Mutating a nanobody against a bacterial cyclophilin-like fold protein

Target, a bacterial cyclophilin-like fold protein: MPDTVRLSIDYQTFEIALYDNATTRAMCAALPQTIAMTRWGGEYYGSFSTRIAVDSDRRSDFQPGEVALWPAGNAFCIFFGPTPVSTGETPRMASPGVAIGKIAGDIEALHEMDDDIVATLSK

Starting nanobody, numbered sequentially along its chain: QVQLQESGGGLVQAGGSLRLSCAASGSSGIIKNMGWYRQAPGKQREFVAISLNGVIVYAGSVKGRFTISRDNAKNTVYLQMNSLEPEDTAVYYCNVNHNGRQYWGQGTQVTVSA

Structure prediction before any mutation:
Amino acid sequence: MPDTVRLSIDYQTFEIALYDNATTRAMCAALPQTIAMTRWGGEYYGSFSTRIAVDSDRRSDFQPGEVALWPAGNAFCIFFGPTPVSTGETPRMASPGVAIGKIAGDIEALHEMDDDIVATLSK
Amino acid sequence: QVQLQESGGGLVQAGGSLRLSCAASGSSGIIKNMGWYRQAPGKQREFVAISLNGVIVYAGSVKGRFTISRDNAKNTVYLQMNSLEPEDTAVYYCNVNHNGRQYWGQGTQVTVSA
């Protein structure tokens, strides 16, 4: 399993430092993925084209820059701010999901993107 | 600009039912992210039921008793509340997330008597 994967949105490229867990390994085995994503507060979410096997370790609270798998939607999630279900200023997923990794570096470009985006996730 | 109009609150006996409605107007296109939240006196607002591009999530305390549904032609979201309990007493708010912005209704009071 690689230490990082590449996230491309339009002309922007981000590196994601992966956490090592069974769900991350399953996601990597399904790459590359092109994902149509929708904004929800400080989050983008979009379904993978294939079902990703889910690790049992889940949480609801995330940090800006974290990426996750949302089992209810079979979705890739990118967090960059509070969501409508957040209890404070940090991101909160709609229901518990699996942390996949964190974007290395600056994420400010995410705040300026459109309501709908197309992301490519690759090794 | 999205405008939200809520209705359906009121006083009901424990075990009873209510149906809330939230009509969204003033938007172009389909609103993908709609939901219901509630706030009881002295407590933080909590989500009740949300629909995220057709994927539905319920708060654990209402699962099996409440049902969220939607009429796409009217951009209206509903909350059917069955088997109501006194702890469901709260102001219920509709929330819409559209074009990078959140919109909140003014709230409708639901009071469940023992």

All structures and binding effects here are computed, and none has been measured.

1. Q: What does p.Asn33Val do in the nanobody's CDR1? A: It is predicted to bind far more weakly, so the starting design stays. Asn33 hydrogen-bonds to the target's Arg39 backbone and Tyr45, and rests against Trp40. The valine design cannot be placed reliably, perhaps because a hydrocarbon side chain cannot make those bonds.

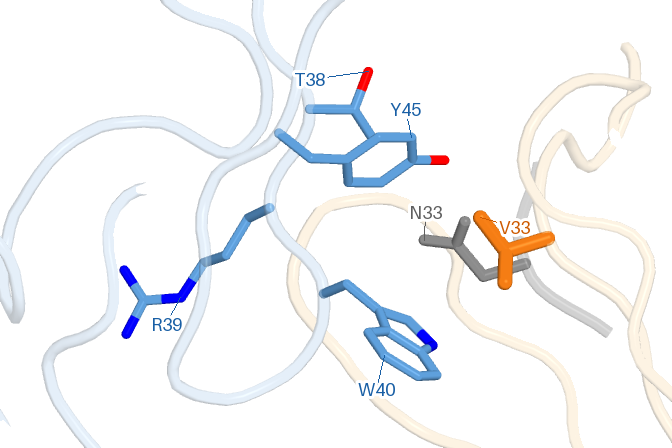
The site of p.Asn33Val with target Arg39, Trp40 and Tyr45; close-ups show the old side chain in gray, the new in orange and target residues in blue. In every panel, a dashed line is a polar contact in that particular model; the text follows the consensus of the predictions, so the two can differ.

2. Q: How does p.Val57Asn fare in CDR2? A: Predicted affinity decreases sharply, and valine stays. Val57 lies against the target's Ala94, while the asparagine design has no dependable binding position. A polar amide may be a poor partner for alanine's methyl group.

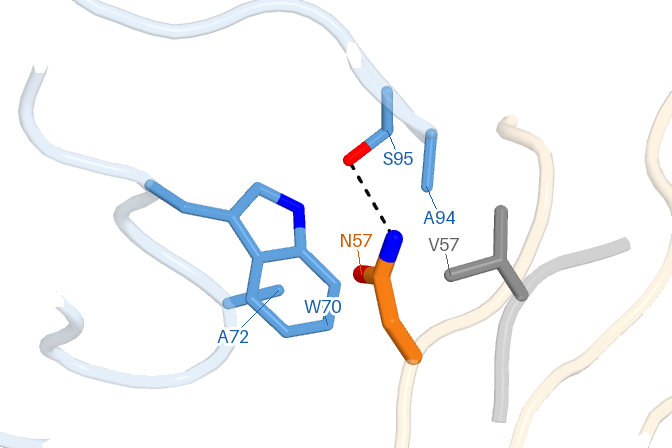
The site of p.Val57Asn with target Trp70 and Ala94.

3. Q: What about p.Val57Trp with p.Gly100Asn in CDR3? A: The pair badly underperforms in silico and is dropped. Trp57 leaves the target's Ala94 for Ala72 and Ser95. Asn100 keeps glycine's backbone hydrogen bond to target Asp115 and also leans on and hydrogen-bonds to Arg39. The indole may be too bulky, but either mutation could be responsible.

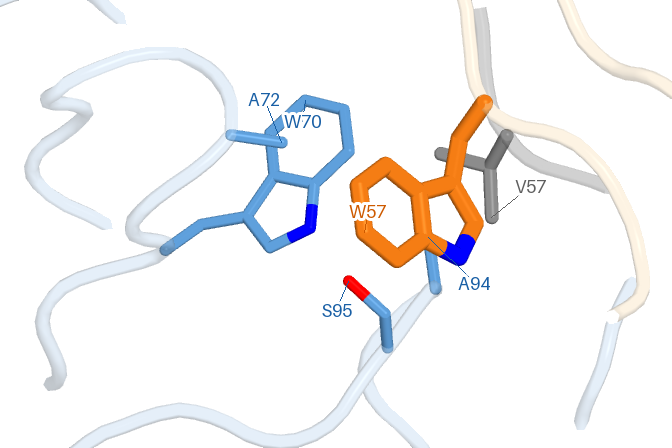
The site of p.Val57Trp with target Ala72, Ala94 and Ser95.

4. Q: What follows from p.Gly54Ser in CDR2 with p.Gly100Lys? A: Predicted binding is stronger, making this the best design so far. Lys100 keeps the backbone bond to target Asp115, lies along Arg39 despite their shared positive charge, and hydrogen-bonds to the Glu112 backbone. The binder's Asn53 trades packing against target Tyr45 for an added hydrogen bond to it. Position 54 makes no lasting contact either way, so lysine's reach is a tempting explanation, though neither mutation is tested alone.

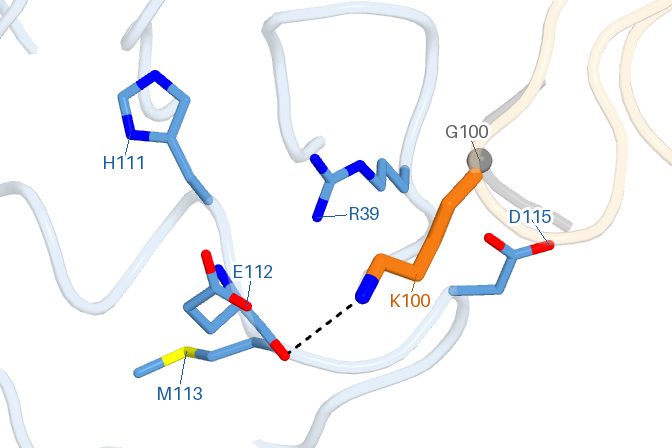
The site of p.Gly100Lys with target Arg39, Glu112 and Asp115.

5. Q: What happens with p.Val57Leu and, in CDR3, p.Asn95Phe? A: They are predicted to destabilize the complex greatly, and neither is kept. In the best design so far, Val57 sits against target Trp70 and Ala94, and Asn95 grazes Pro84. The model cannot settle on a pose for the new design. Both side chains grow, so crowding at either site is possible.

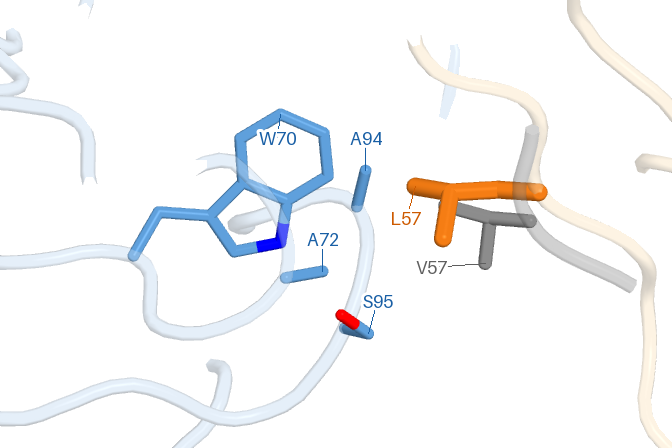
The site of p.Val57Leu with target Trp70 and Ala94.

6. Q: How do p.Leu52Phe in CDR2 and p.Asn99Gly in CDR3 compare? A: Predicted affinity decreases steeply, so both are discarded. Leu52 nestles among the target's Trp40, Tyr45 and Trp70; phenylalanine keeps the latter two but exchanges Trp40 for Thr38. The binder's Asn33 also loses its contacts with Trp40 and Tyr45. Gly99 preserves the backbone bond to target Asp115, which casts suspicion on the larger ring without isolating it.

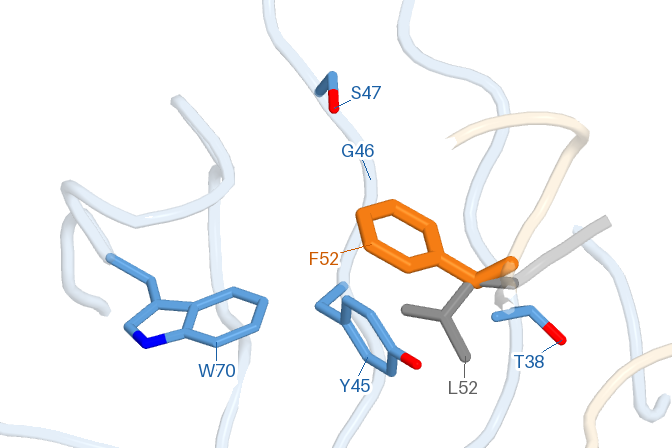
The site of p.Leu52Phe with target Thr38, Tyr45 and Trp70, the old binder laid onto the new pose.

7. Q: What is the effect of p.Asn33Asp? A: This design is predicted to bind more weakly, and asparagine stays. Aspartate still touches target Trp40 and hydrogen-bonds to Tyr45, but the bond to the Arg39 backbone disappears, as does a bond from binder Asn53 to Tyr45. Asparagine can donate a hydrogen bond to a backbone carbonyl and charged aspartate cannot, which may explain the difference.

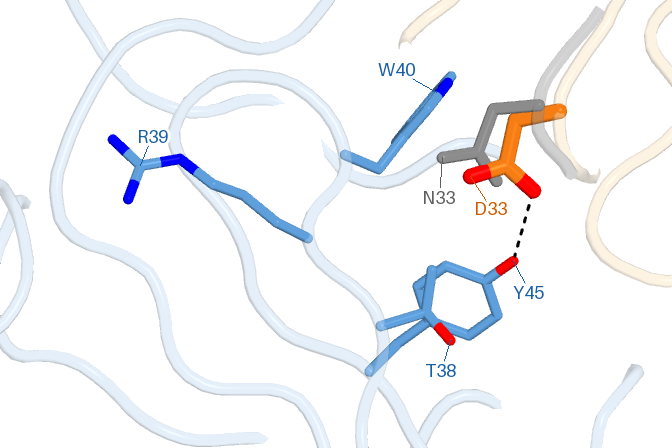
The site of p.Asn33Asp with target Arg39, Trp40 and Tyr45.

8. Q: What comes of p.Leu52Trp with p.Val55Tyr, both in CDR2? A: Predicted binding is much weaker, and the pair is set aside. Leu52 fits against the target's aromatic cluster, and Val55 covers Trp70, Ala72 and Gly73. No trustworthy pose emerges with the large rings, suggesting that at least one lacks room.

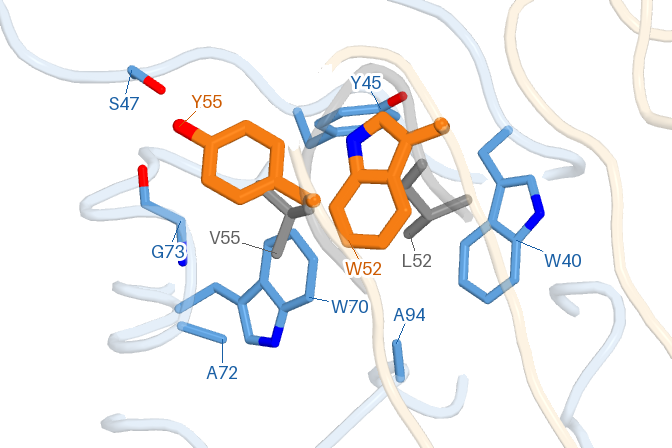
The sites of p.Leu52Trp and p.Val55Tyr with target Trp40, Tyr45, Trp70 and Ala72, the variant laid onto the earlier design's pose.

9. Q: And p.Gly29Arg with p.Lys32Ala, both in CDR1? A: Together they outperform the best design so far in silico and are carried forward. Lys32 lay against target Thr38 and formed a salt bridge with Asp116; alanine only brushes Thr38 and Tyr45. Arg29 skims target Asp115 and Asp116, where glycine had no stable contact. It may keep positive charge near these aspartates, but such light contacts do not really explain the gain, and neither mutation can be credited alone.

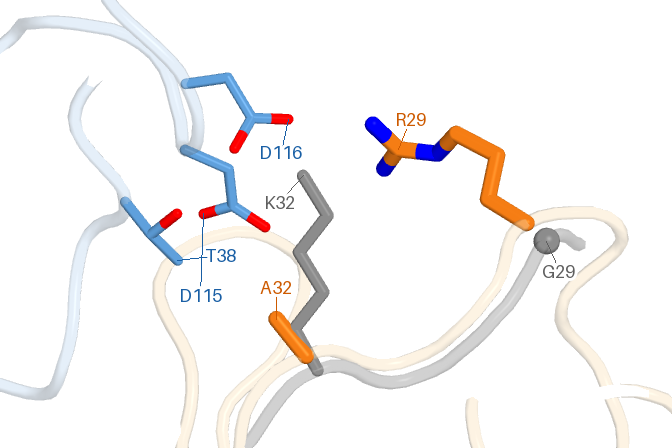
The sites of p.Lys32Ala and p.Gly29Arg with target Thr38, Asp115 and Asp116.

10. Q: What does p.Asn97Ser do in CDR3? A: It is predicted to bind more tightly and becomes the best design so far. Asn97 pressed against target Trp40 and hydrogen-bonded to the Gly41 backbone, whereas serine only lightly meets Arg39, Trp40 and Gly41. The contacts do not account for the improvement, though a smaller side chain might ease a tight fit.

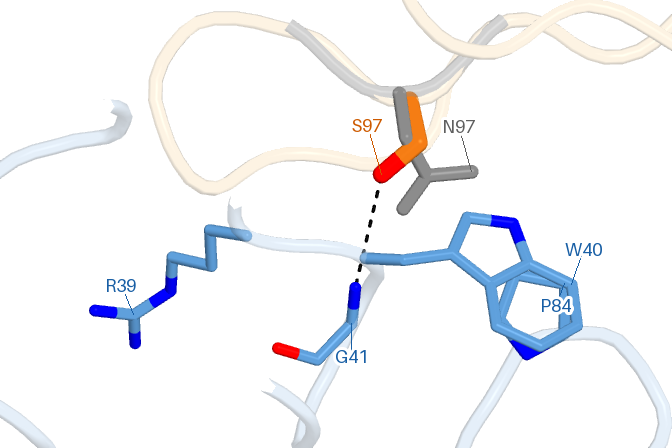
The site of p.Asn97Ser with target Arg39, Trp40 and Gly41.

11. Q: How does the design fare with p.Val55Arg and p.Lys100Tyr? A: Predicted affinity decreases by a wide margin, so neither is retained. Val55 covered target Trp70, Ala72 and Gly73, while Lys100 ran alongside Arg39 and bonded to Asp115 through its backbone. The new pose is too uncertain to interpret. Charge on a nonpolar patch or a rigid ring replacing a flexible chain could each be costly.

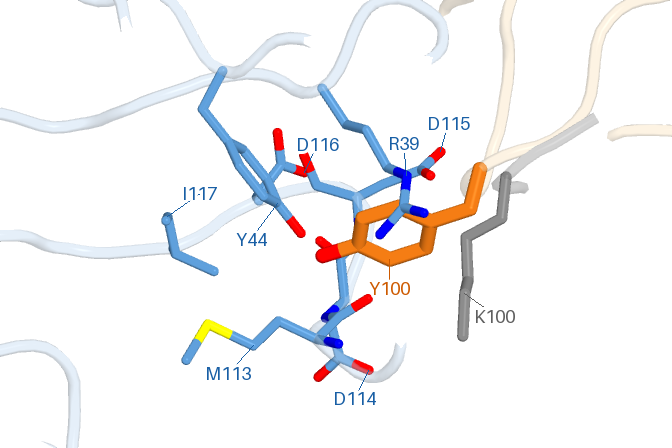
The site of p.Lys100Tyr with target Arg39 and Asp115, the variant laid onto the earlier design's pose.

12. Q: What happens with p.Leu52Ile? A: It is predicted to destabilize the complex severely, and leucine stays. Isoleucine touches the same target residues, Trp40, Tyr45 and Trp70, but its neighbours suffer. Binder Asn53 loses its hydrogen bond to Thr38 and its backbone bond to Tyr45, and Val55 leaves Gly73. Branching closer to the backbone may disturb CDR2 even at equal size.

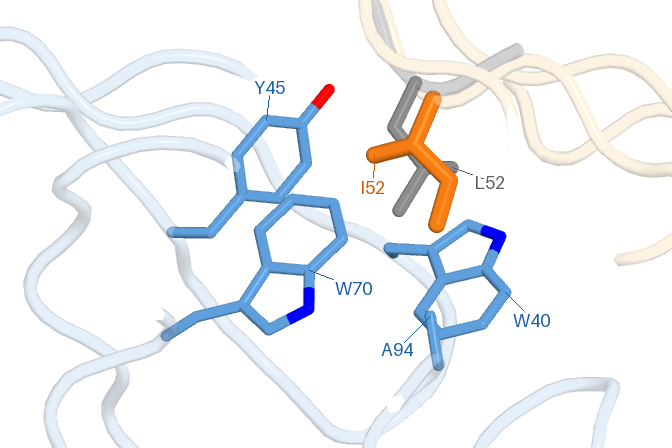
The site of p.Leu52Ile with target Trp40, Tyr45 and Trp70.

13. Q: What about p.Val57Ser? A: Predicted binding is weaker, so valine remains. Valine's contact with target Trp70 and Ala94 gives way to a glancing touch on Ala94 and Ser95, although binder Ile50 now reaches Ala94. Taken with the earlier substitutions, this suggests a site suited to a compact nonpolar side chain.

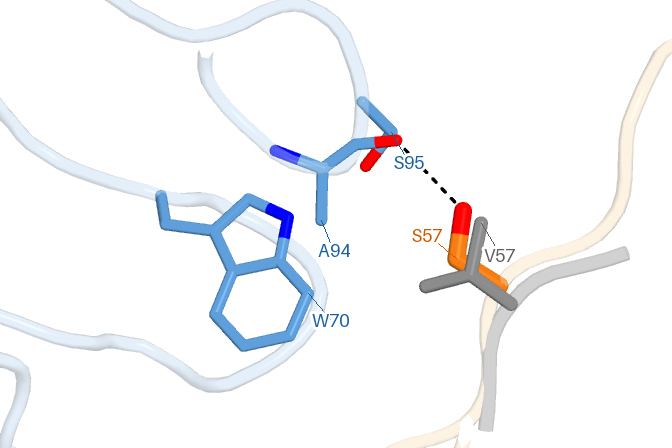
The site of p.Val57Ser with target Trp70, Ala94 and Ser95.

14. Q: What does p.Asn95Gly change? A: The design underperforms in silico and is not kept. Asn95's faint contact with target Pro84 vanishes, while binder Lys100 gains a hydrogen bond to the Glu112 backbone. These changes hardly explain the loss; glycine may loosen the base of CDR3.

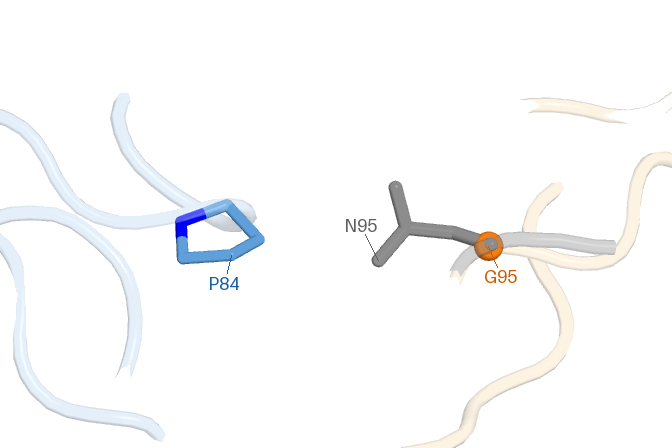
The site of p.Asn95Gly with target Pro84.

15. Q: What results from p.Asn95Phe with p.Lys100Gln? A: The pair is predicted to bind much more weakly and is dropped. Gln100 keeps the contacts with target Arg39 and Asp115, removes the like-charge pairing and hydrogen-bonds to the Met113 backbone. Phe95 merely grazes Pro84, while binder Tyr37 loses Pro84 and Asn53 loses its backbone bond to Tyr45. Both designs containing Phe95 fare poorly, which implicates it without clearing glutamine.

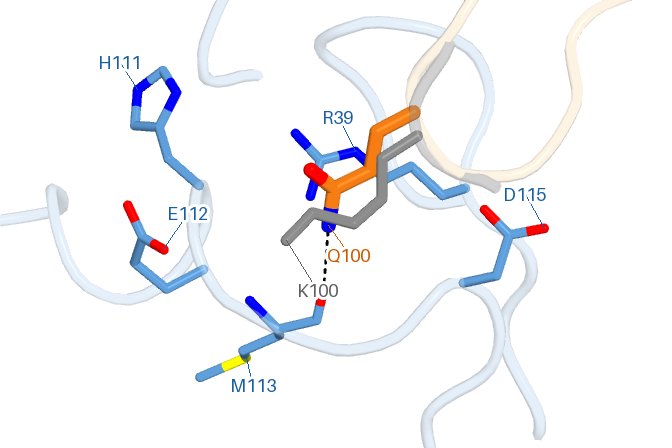
The site of p.Lys100Gln with target Arg39, Met113 and Asp115.

16. Q: How do p.Asn33Gln and p.Leu52Tyr fare together? A: Predicted affinity decreases greatly, and neither is carried forward. Gln33 keeps target Tyr45 but loses Arg39 and Trp40. Tyr52 also keeps Tyr45, and hydrogen-bonds to Ser47, but gives up Trp40 and Trp70. The nanobody shifts, and its framework Tyr37 and Phe47 leave target Pro84 and Val85. Either longer side chain could be pushing it out of place.

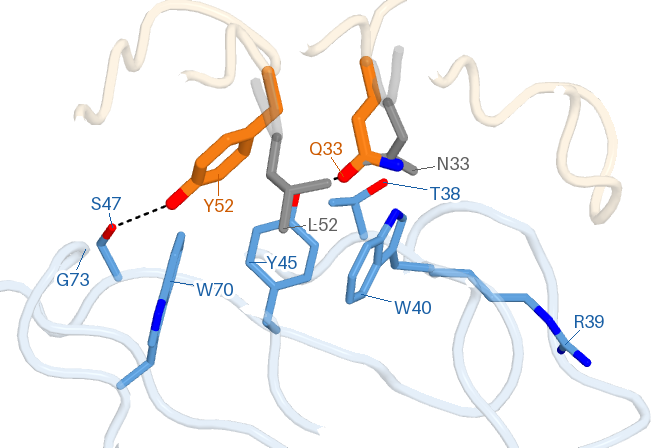
The sites of p.Asn33Gln and p.Leu52Tyr with target Arg39, Trp40, Tyr45, Ser47 and Trp70.

17. Q: What about p.Leu52Gly with p.Asn95Ser? A: This design falls far behind in silico, and both mutations are discarded. Gly52 only skims target Thr38 and Tyr45, and Ser95 loses touch with Pro84. The binder moves, pulling its Asn33 off Trp40 and Phe47 off Val85. Emptying the space among the aromatic rings is a likely cause, though serine may contribute.

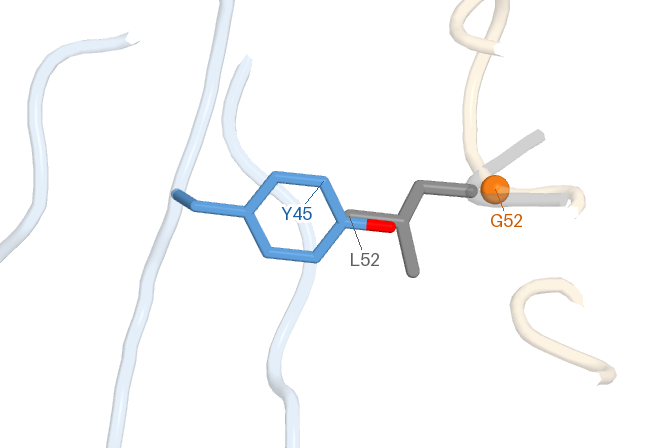
The site of p.Leu52Gly with target Tyr45, the old binder laid onto the new pose.

18. Q: What does p.Ser97Thr do? A: Predicted binding is weaker, and serine stays. Threonine sits more firmly against target Arg39 and Trp40 and restores the hydrogen bond to the Gly41 backbone. Elsewhere, binder Arg29 gains a salt bridge with Asp115, while Val55 leaves Gly73. The added contacts do not explain the decline, but serine's lead over both threonine and asparagine suggests that space is limited.

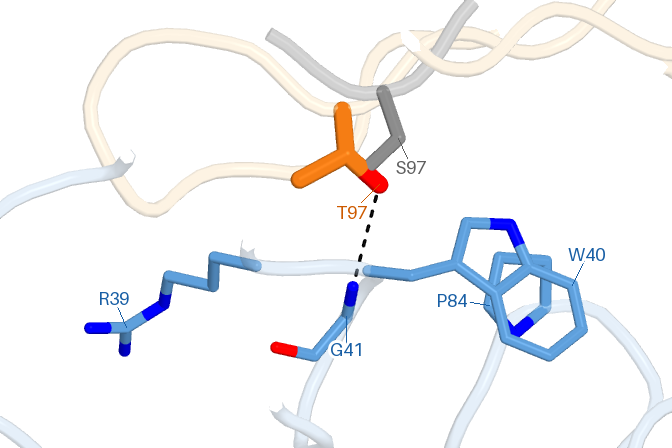
The site of p.Ser97Thr with target Arg39, Trp40 and Gly41.

The best design overall is design 10, which carries p.Gly29Arg, p.Lys32Ala, p.Gly54Ser, p.Asn97Ser and p.Gly100Lys. It is predicted to bind far more tightly than the start, with a confidently modelled interface.

Final nanobody: QVQLQESGGGLVQAGGSLRLSCAASGSSRIIANMGWYRQAPGKQREFVAISLNSVIVYAGSVKGRFTISRDNAKNTVYLQMNSLEPEDTAVYYCNVSHNKRQYWGQGTQVTVSA

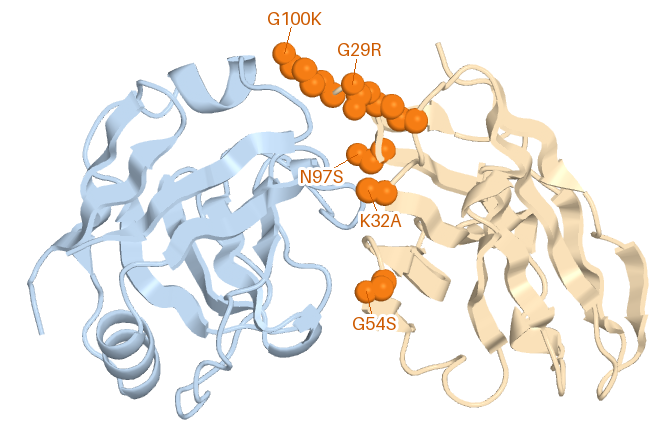
The whole final complex, with the target in pale blue, the binder in pale orange and side chains that differ from the start as orange spheres.

What does this target want from a binder? The predictions favor medium-sized nonpolar side chains against its aromatic patch: Leu52 among target Trp40, Tyr45 and Trp70, flanked by Ile50, Val55 and Val57. Beside these, they favor the short amide of Asn33, bonding to the target's Arg39 backbone and Tyr45, with Asn53 bonding to Thr38 and Tyr45. The binder's Tyr37, Phe47 and Gln102 cover the target's Pro84 and Val85 loop, and the backbone at binder positions 99 and 100 holds Asp115.

The predictions also favor a small serine at binder position 97 and keeping Asn95. Lys100 with Ser54, and Arg29 with Ala32, are supported only as pairs. They disfavor reshaping Leu52, replacing Asn33 and putting polar residues at 57, and every design with larger side chains at 52, 55 or 57 fares poorly, though always alongside another mutation. On this surface, an extra hydrogen bond or salt bridge is no guarantee of stronger predicted binding.